Substitutions in a nanobody directed at a HicA family toxin

The target was a HicA family addiction module toxin from a Bacteroidales bacterium.

Target sequence: MKFKIKINEDTSFSDIRLELENLRAAPVTEIPLNHLRKIIEFLGASEVPASGSSVRFRHHILDDHPYYHGYFQIHKIHKGGDKDQIKKNDYSRILHPTLITIIELLEK

Starting nanobody, numbered sequentially along the chain: EVKLVESGGGLVQPGGSLRLSCAASGSTVSLTEMGWYRQTPGKQRDLVADIGDDGSTNYGDSVKGRFTISRDNTKNTVYLQMNSLKPEDTAVYYCYGFSEDYEHYWGQGTQVTVSS

Co-folded model of the target and the binder:
Amino acid sequence: MKFKIKINEDTSFSDIRLELENLRAAPVTEIPLNHLRKIIEFLGASEVPASGSSVRFRHHILDDHPYYHGYFQIHKIHKGGDKDQIKKNDYSRILHPTLITIIELLEK
Amino acid sequence: EVKLVESGGGLVQPGGSLRLSCAASGSTVSLTEMGWYRQTPGKQRDLVADIGDDGSTNYGDSVKGRFTISRDNTKNTVYLQMNSLKPEDTAVYYCYGFSEDYEHYWGQGTQVTVSS
């Protein structure tokens, strides 16, 4: 299954919310990490180095958040090169709610 | 509930050394990652170093070569050896833990002051 969204300067938060829901509803067990990176970077987060299988991001809108203190992360499934994946269940349970929180904070 | 308790902070002269410790306590805690962040007033928390349960390490650029992170997996304890300290290292140092259930844990912080 191919994961495609065209992200550009005309992309809205409604477009992102729709894609986040499409990913949650997709009949897959894994989501390409690079696809999620495009969405996360569009929302204004930067990837920062992390140890092990962790993929860590920083977003300034989370700096005063008492749980995140500016950072969120998830584990990847290492496939090598540009083929690393995120478990769909981890996306749905962890990353999806985090990205929705960021959008809500940005829309205020 | 997991609790992180830091120790080892204090006042030191430039060029000196300090060793920070952080012990995780709580019932059945499994931390896939532990580490250290630091913060000065009015600024964001910055990553200092982290270490995975597989022994992999990661350091912030400003501390590479001067700081060494290590971990005792049997005790859920992380250590930060801080050598060649500079005034710019002055900050509150927070212990950080990340569980296999994706929970974030932060310690209360320990002050490190590097002053001549």

All structures and outcomes here were predicted by computer, and none was measured in an experiment.

Trial 1. In the binder's CDR2, the substitutions were Asp50 to Tyr and Ser56 to Phe. Asp50 had formed a salt bridge with target Arg56 and hydrogen-bonded to target Ser51, while Ser56 bonded to the backbone of target Gly52. The variant ranked far worse than the start, which remained the working design. It could not be placed reliably on the target, perhaps because bulky rings had replaced small polar groups.

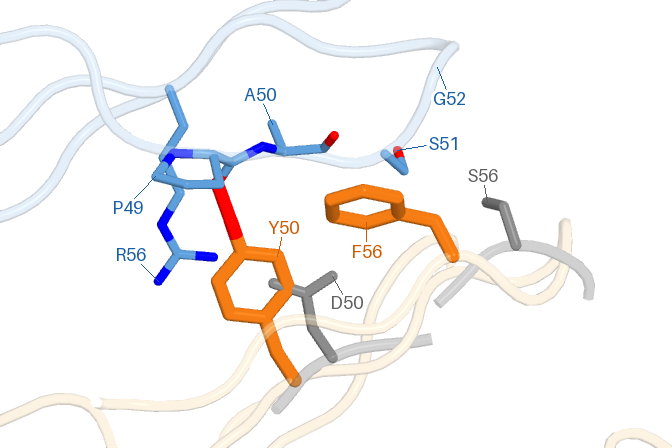
Asp50 to Tyr and Ser56 to Phe, with old side chains in gray, new ones in orange, and target Pro49, Ala50, Ser51, Gly52 and Arg56 in blue. Only one of the repeated predictions is pictured each time, with dashes for its possible hydrogen bonds; only those that persist from model to model count as bonds in the text.

Trial 2. Binder Asp50 to Glu lengthened the acid facing target Arg56, and Gly52 to Tyr added a ring where the binder's backbone had hydrogen-bonded to target Ser51. This pair ranked far worse. No dependable complex emerged, so contacts could not explain the result, but keeping the negative charge was evidently not enough.

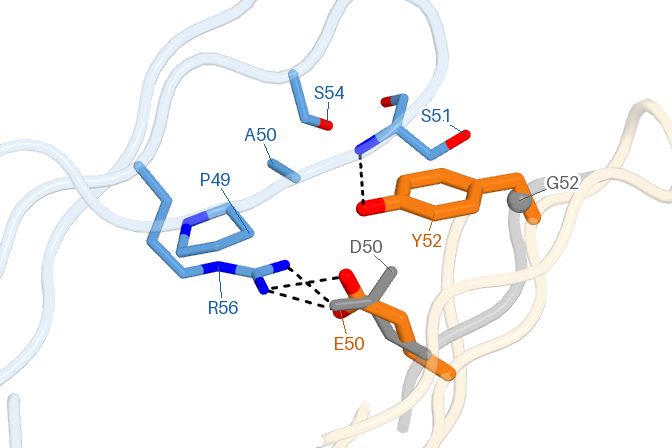
Asp50 to Glu and Gly52 to Tyr, with target Ser51, Ser54 and Arg56.

Trial 3. The binder received Ser56 to Thr and, in CDR3, His104 to Tyr. The serine had bonded to the backbone of target Gly52, and the histidine had rested against target Tyr67 while bonding to it through its own backbone. The design ranked worse. Those interactions survived, and Tyr104 also reached target Tyr68, Phe72 and Gln73, so the contacts gave no clear reason for the drop.

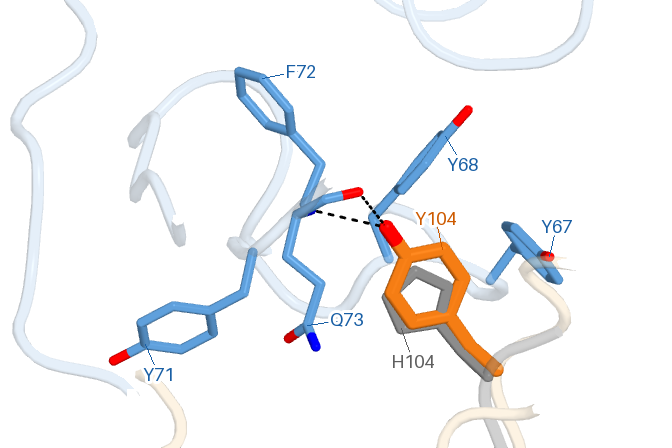
His104 to Tyr, with target Tyr67, Tyr68, Phe72 and Gln73.

Trial 4. Binder His104 to Tyr, beside target Tyr67, was now paired with Ser56 to Val, removing the hydroxyl that bonded to target Gly52. The result ranked far worse than the working design. Tyr104 sat as before, but Val56 only grazed the target loop, and binder Asp50 lost its bond to the backbone of target Ser51. Valine and threonine are similar in shape, so comparison with trial 3 suggested that the hydroxyl mattered.

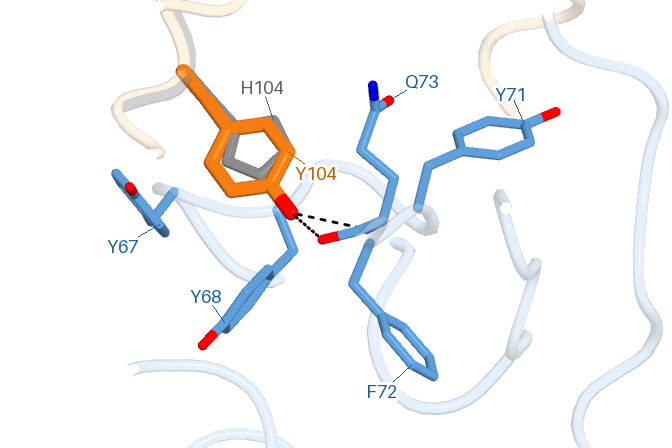
His104 to Tyr, shown among target Tyr67, Tyr68, Tyr71, Phe72 and Gln73.

Trial 5. The binder substitutions were Glu33 to His in CDR1 and Asp54 to Ser in CDR2. Glu33 had made a salt bridge with target Arg56 and hydrogen bonds to target Ser54 and Gln73, whereas Asp54 hardly reached target Gly52. The variant ranked far worse, and its position on the target was uncertain. Loss of the well-connected glutamate seemed the likelier cause, though neither change was tested alone.

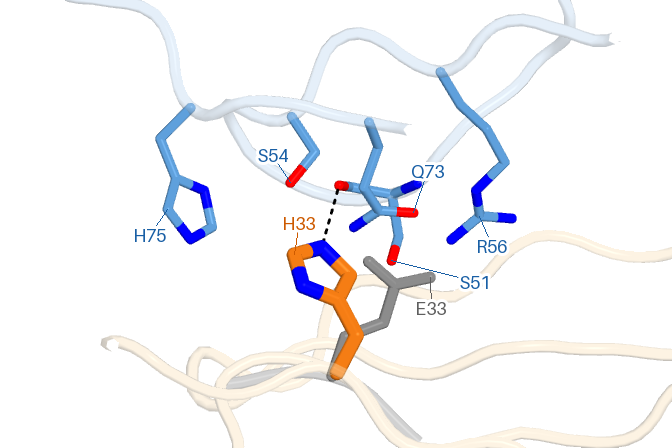
Glu33 to His, with target Ser54, Arg56, Gln73 and His75.

Trial 6. Binder Asp50 to Tyr came with Asp101 to Ile in CDR3. The first aspartate had engaged target Ser51 and Arg56, and the second had only brushed target Arg93. Together they ranked far worse, giving no trustworthy model of the complex. Tyr50 was shared with trial 1, which hinted that a neutral ring was a poor replacement for the acid facing the arginine.

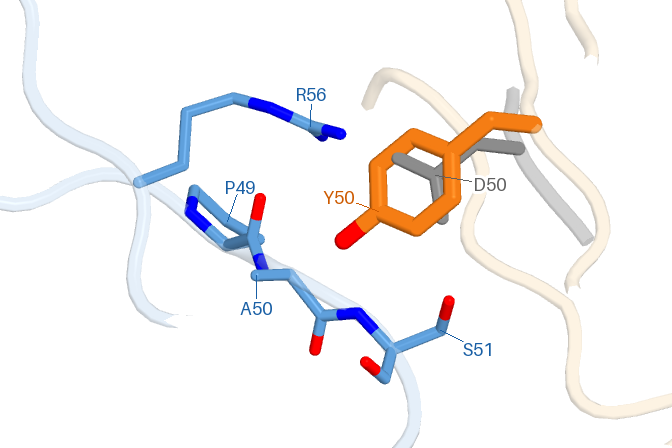
Asp50 to Tyr, with target Pro49, Ala50, Ser51 and Arg56.

Trial 7. A single substitution, Phe98 to Trp, enlarged a CDR3 ring that lay against target Gln73 and His75. It ranked worse. Trp98 kept those neighbors and added target Ile74, but binder Tyr102 lost touch with that isoleucine, and binder Gly52 lost its backbone bond to target Ser51. The larger ring probably gained its contact by disturbing the fit elsewhere.

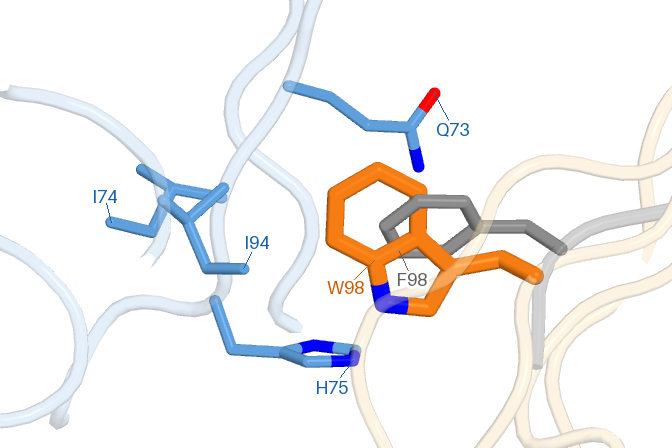
Phe98 to Trp, with target Gln73, Ile74, His75 and Ile94.

Trial 8. Binder Gly52 to Tyr was combined with Phe98 to Tyr. The glycine's backbone had bonded to target Ser51, and the phenylalanine had covered target Gln73 and His75. The combination ranked worse. Tyr52 hydrogen-bonded to target Ser54 and Tyr98 to the backbone of target Gln73, but binder Asp50 and Ser56 lost their bonds to the target loop's backbone, and binder Tyr102 left target Ile74. The added bulk may have displaced more useful interactions than it supplied.

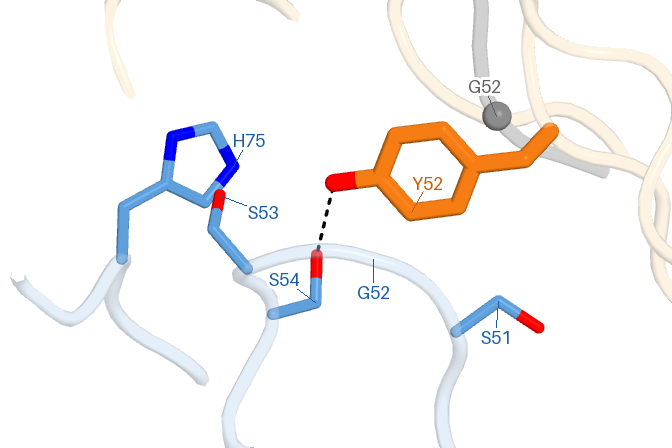
Gly52 to Tyr in the binder, with target Ser51, Gly52, Ser53 and Ser54.

Trial 9. The binder took Asn58 to Ile in CDR2 and His104 to Gln in CDR3. Asn58 had lain along target Pro49, Ala50 and Ser51, bonding to the proline's backbone, and His104 had touched target Tyr67. This variant ranked better and became the working design. Ile58 sat against Pro49 and Ala50, while Gln104 kept the Tyr67 contacts and bonded to the backbone of target Tyr71. In the framework, Arg45 gained a bond to target His69, and Trp106 traded its bond to Tyr67 for contact with Tyr71. A nonpolar side chain plausibly suited the proline and alanine, and a flexible amide the target strand, but their contributions could not be separated.

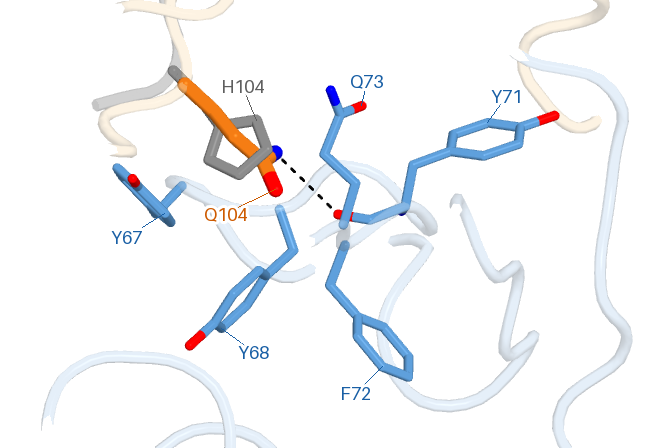
His104 to Gln, with target Tyr67, Tyr68, Tyr71 and Phe72.

Trial 10. Binder Asp50 to Glu was paired with Phe98 to Ile. The aspartate had held target Ser51 and Arg56, and the ring had leaned on target Gln73 and His75. The pair ranked better, and both were carried forward. Glu50 preserved the hydrogen bonds and salt bridge while also packing against Ser51. Ile98 touched only Gln73, and binder Tyr96 moved its hydrogen bond from that glutamine to Arg56. Since Glu50 had also appeared in trial 2, its effect may have depended on the surrounding bulk, or the gain may have come from Ile98.

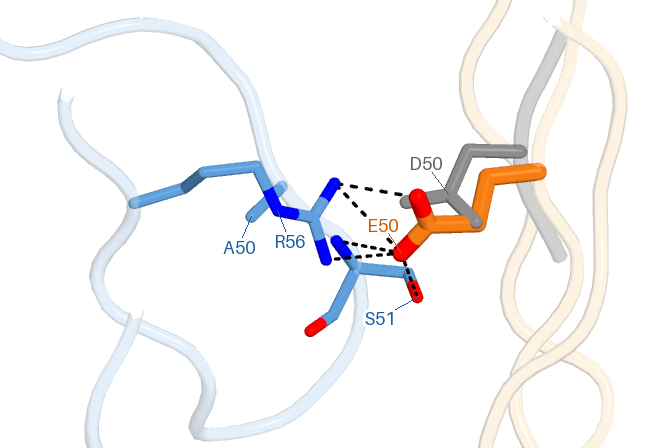
Asp50 to Glu, with target Ala50, Ser51 and Arg56.

Trial 11. In CDR3, Ile98 to Val shortened the side chain on target Gln73, and Tyr102 to Phe removed the hydroxyl from a ring touching target His75, Asp90 and Ile94. The ranking was about the same, so neither was kept. Val98 still met Gln73, and Phe102 stayed on His75 and Asp90 but left Ile94. Binder Glu33 exchanged its salt bridge with target Arg56 for a bond to His75, so gains and losses may have balanced.

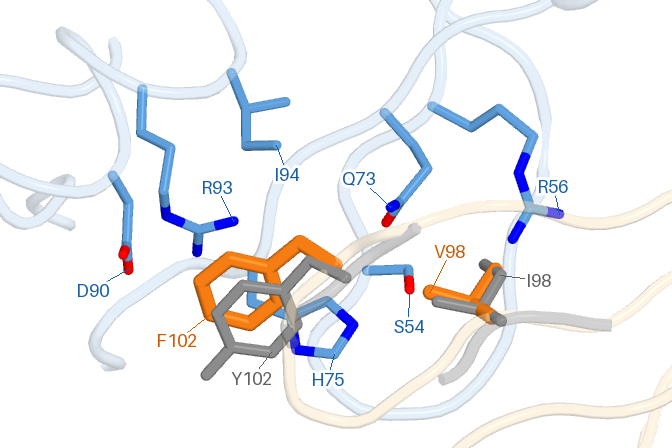
Tyr102 to Phe and Ile98 to Val, with target Gln73, His75, Asp90 and Ile94.

Trial 12. Binder Ile58 to Tyr altered the contact with target Pro49 and Ala50, and Tyr102 to His altered that with target His75, Asp90 and Ile94. The variant ranked roughly level with the working design and was set aside. Tyr58 touched only Pro49, while His102 hydrogen-bonded to His75 and Asp90. Polar contacts lost by binder Glu33 and Glu50 possibly offset the new ones.

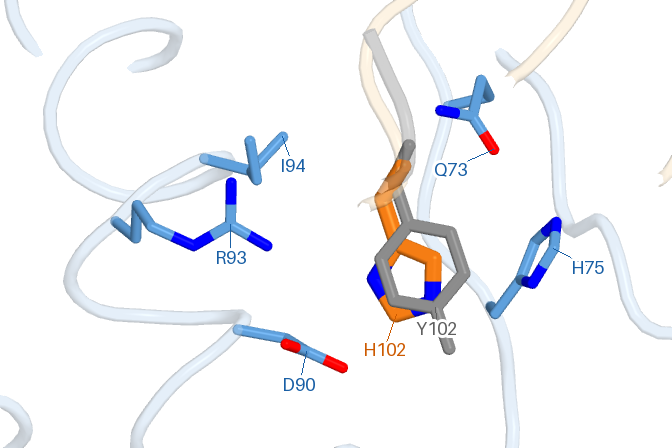
Tyr102 to His, with target Gln73, His75, Asp90 and Ile94.

Trial 13. The CDR2 substitutions were Glu50 to Phe and Ile58 to Leu. The glutamate had engaged target Ser51 and Arg56, and the isoleucine target Pro49 and Ala50. This design ranked far worse. Leu58 kept the same neighbors, but Phe50 merely lay against Arg56, without the salt bridge or the bonds to Ser51, and binder Tyr37 lost its bond to the arginine too. As in trials 1 and 6, replacing the acid with a ring was the probable cause.

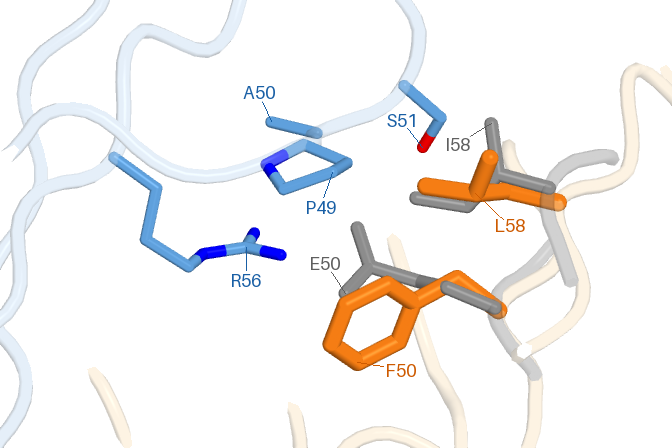
Glu50 to Phe and Ile58 to Leu, with target Pro49, Ala50, Ser51 and Arg56.

Trial 14. Binder Tyr96 to Phe removed the hydroxyl from a residue that both touched and hydrogen-bonded to target Arg56. The ranking hardly moved, and the working design kept its tyrosine. Phe96 still lay against the arginine, which suggested that the hydroxyl was dispensable, although new contacts from binder Gln104 to target Tyr68 and Gln73 may have compensated.

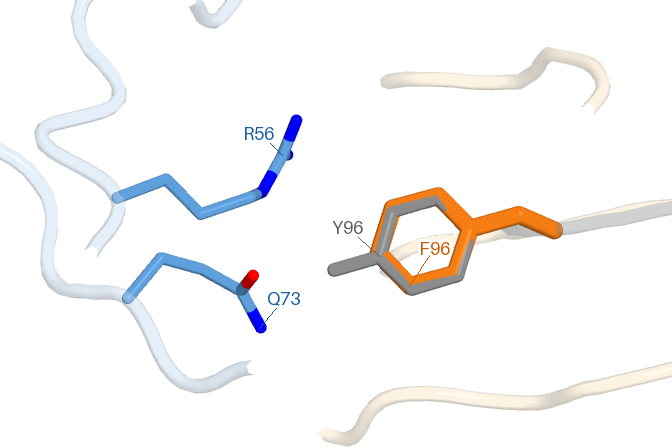
Tyr96 to Phe, with target Arg56 and Gln73.

Trial 15. Binder Tyr102 to Ser removed the ring that rested on target His75, Asp90 and Ile94. On its own, this substitution ranked better, and it joined the working design. Ser102 retained a backbone bond to target Gln73 and hydrogen-bonded to the backbone and side chain of His75. Binder Thr32 and Glu33 also bonded to that histidine, with Glu33 giving up its salt bridge to target Arg56. A small polar residue apparently let the binder settle around His75 more favorably than tyrosine, phenylalanine or histidine had.

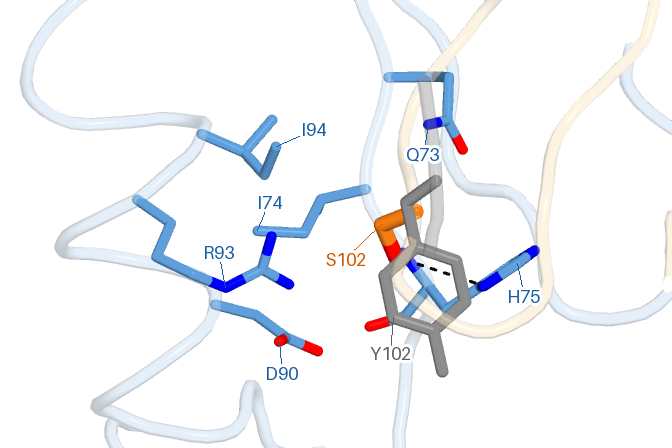
Tyr102 to Ser, with target Gln73, His75, Asp90 and Ile94.

Trial 16. Binder Glu33 to Phe was combined with Glu50 to Asp. Glu33 had bonded to target His75 and the backbone of target Ser53 and Ser54, and Glu50 to target Ser51 and Arg56. The variant ranked worse and was dropped. Phe33 spread over target Ser51 through Ser54 and His75 without hydrogen bonding. Asp50 kept the polar contacts, but binder Tyr96 lost its bond to Arg56. A nonpolar ring probably suited this polar patch poorly, though the shorter acid may have contributed.

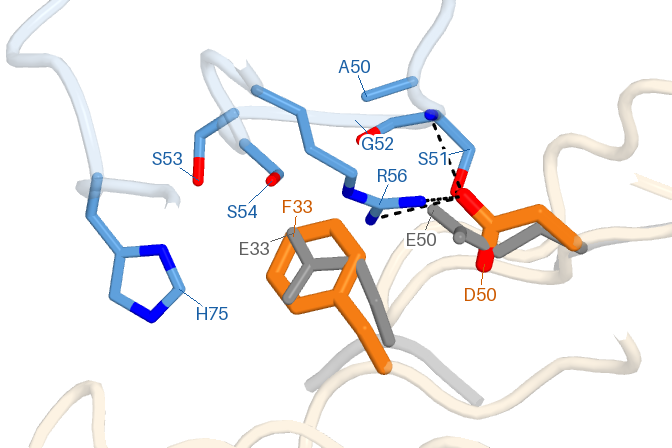
Glu33 to Phe and Glu50 to Asp, with target Ser51, Ser53, Ser54, Arg56 and His75.

The best design overall came from trial 15 and ranked far better than the start, with a confidently predicted interface. It carried Asp50 to Glu, Asn58 to Ile, Phe98 to Ile, Tyr102 to Ser and His104 to Gln.

Final sequence: EVKLVESGGGLVQPGGSLRLSCAASGSTVSLTEMGWYRQTPGKQRDLVAEIGDDGSTIYGDSVKGRFTISRDNTKNTVYLQMNSLKPEDTAVYYCYGISEDSEQYWGQGTQVTVSS

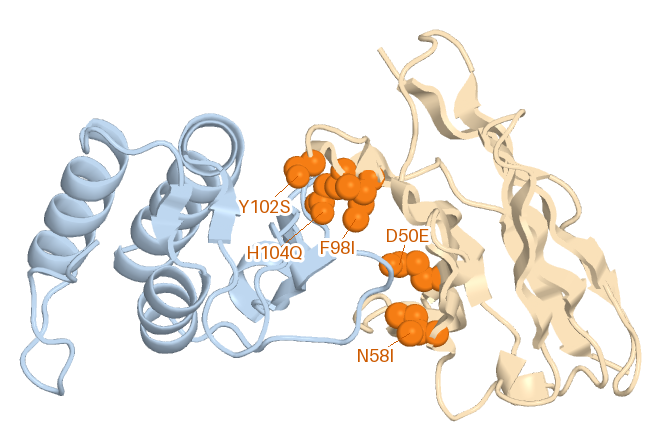
The final complex, with the target in pale blue, the binder in pale orange and side chains that differ from the start as orange spheres.

The predictions favored an acid at binder position 50, facing target Ser51 and Arg56, with glutamate at 33 and serine at 102 bonding to target His75. Along the target's Pro49 to Gly52 loop, they favored a binder with glycine at 52, serine at 56 and isoleucine at 58. They also favored a modest aliphatic side chain at 98 against target Gln73 and glutamine at 104 beside target Tyr67 and Tyr71, though the gains at 50, 58, 98 and 104 all came in pairs. Framework Tyr37, Gln44, Arg45 and Trp106 supported the modelled interface but were never varied. The changes to avoid, judged mostly from paired substitutions, were rings at binder positions 33, 50 and 52, loss of the hydroxyl at 56, and larger rings at 98 and 104, even when they added contacts.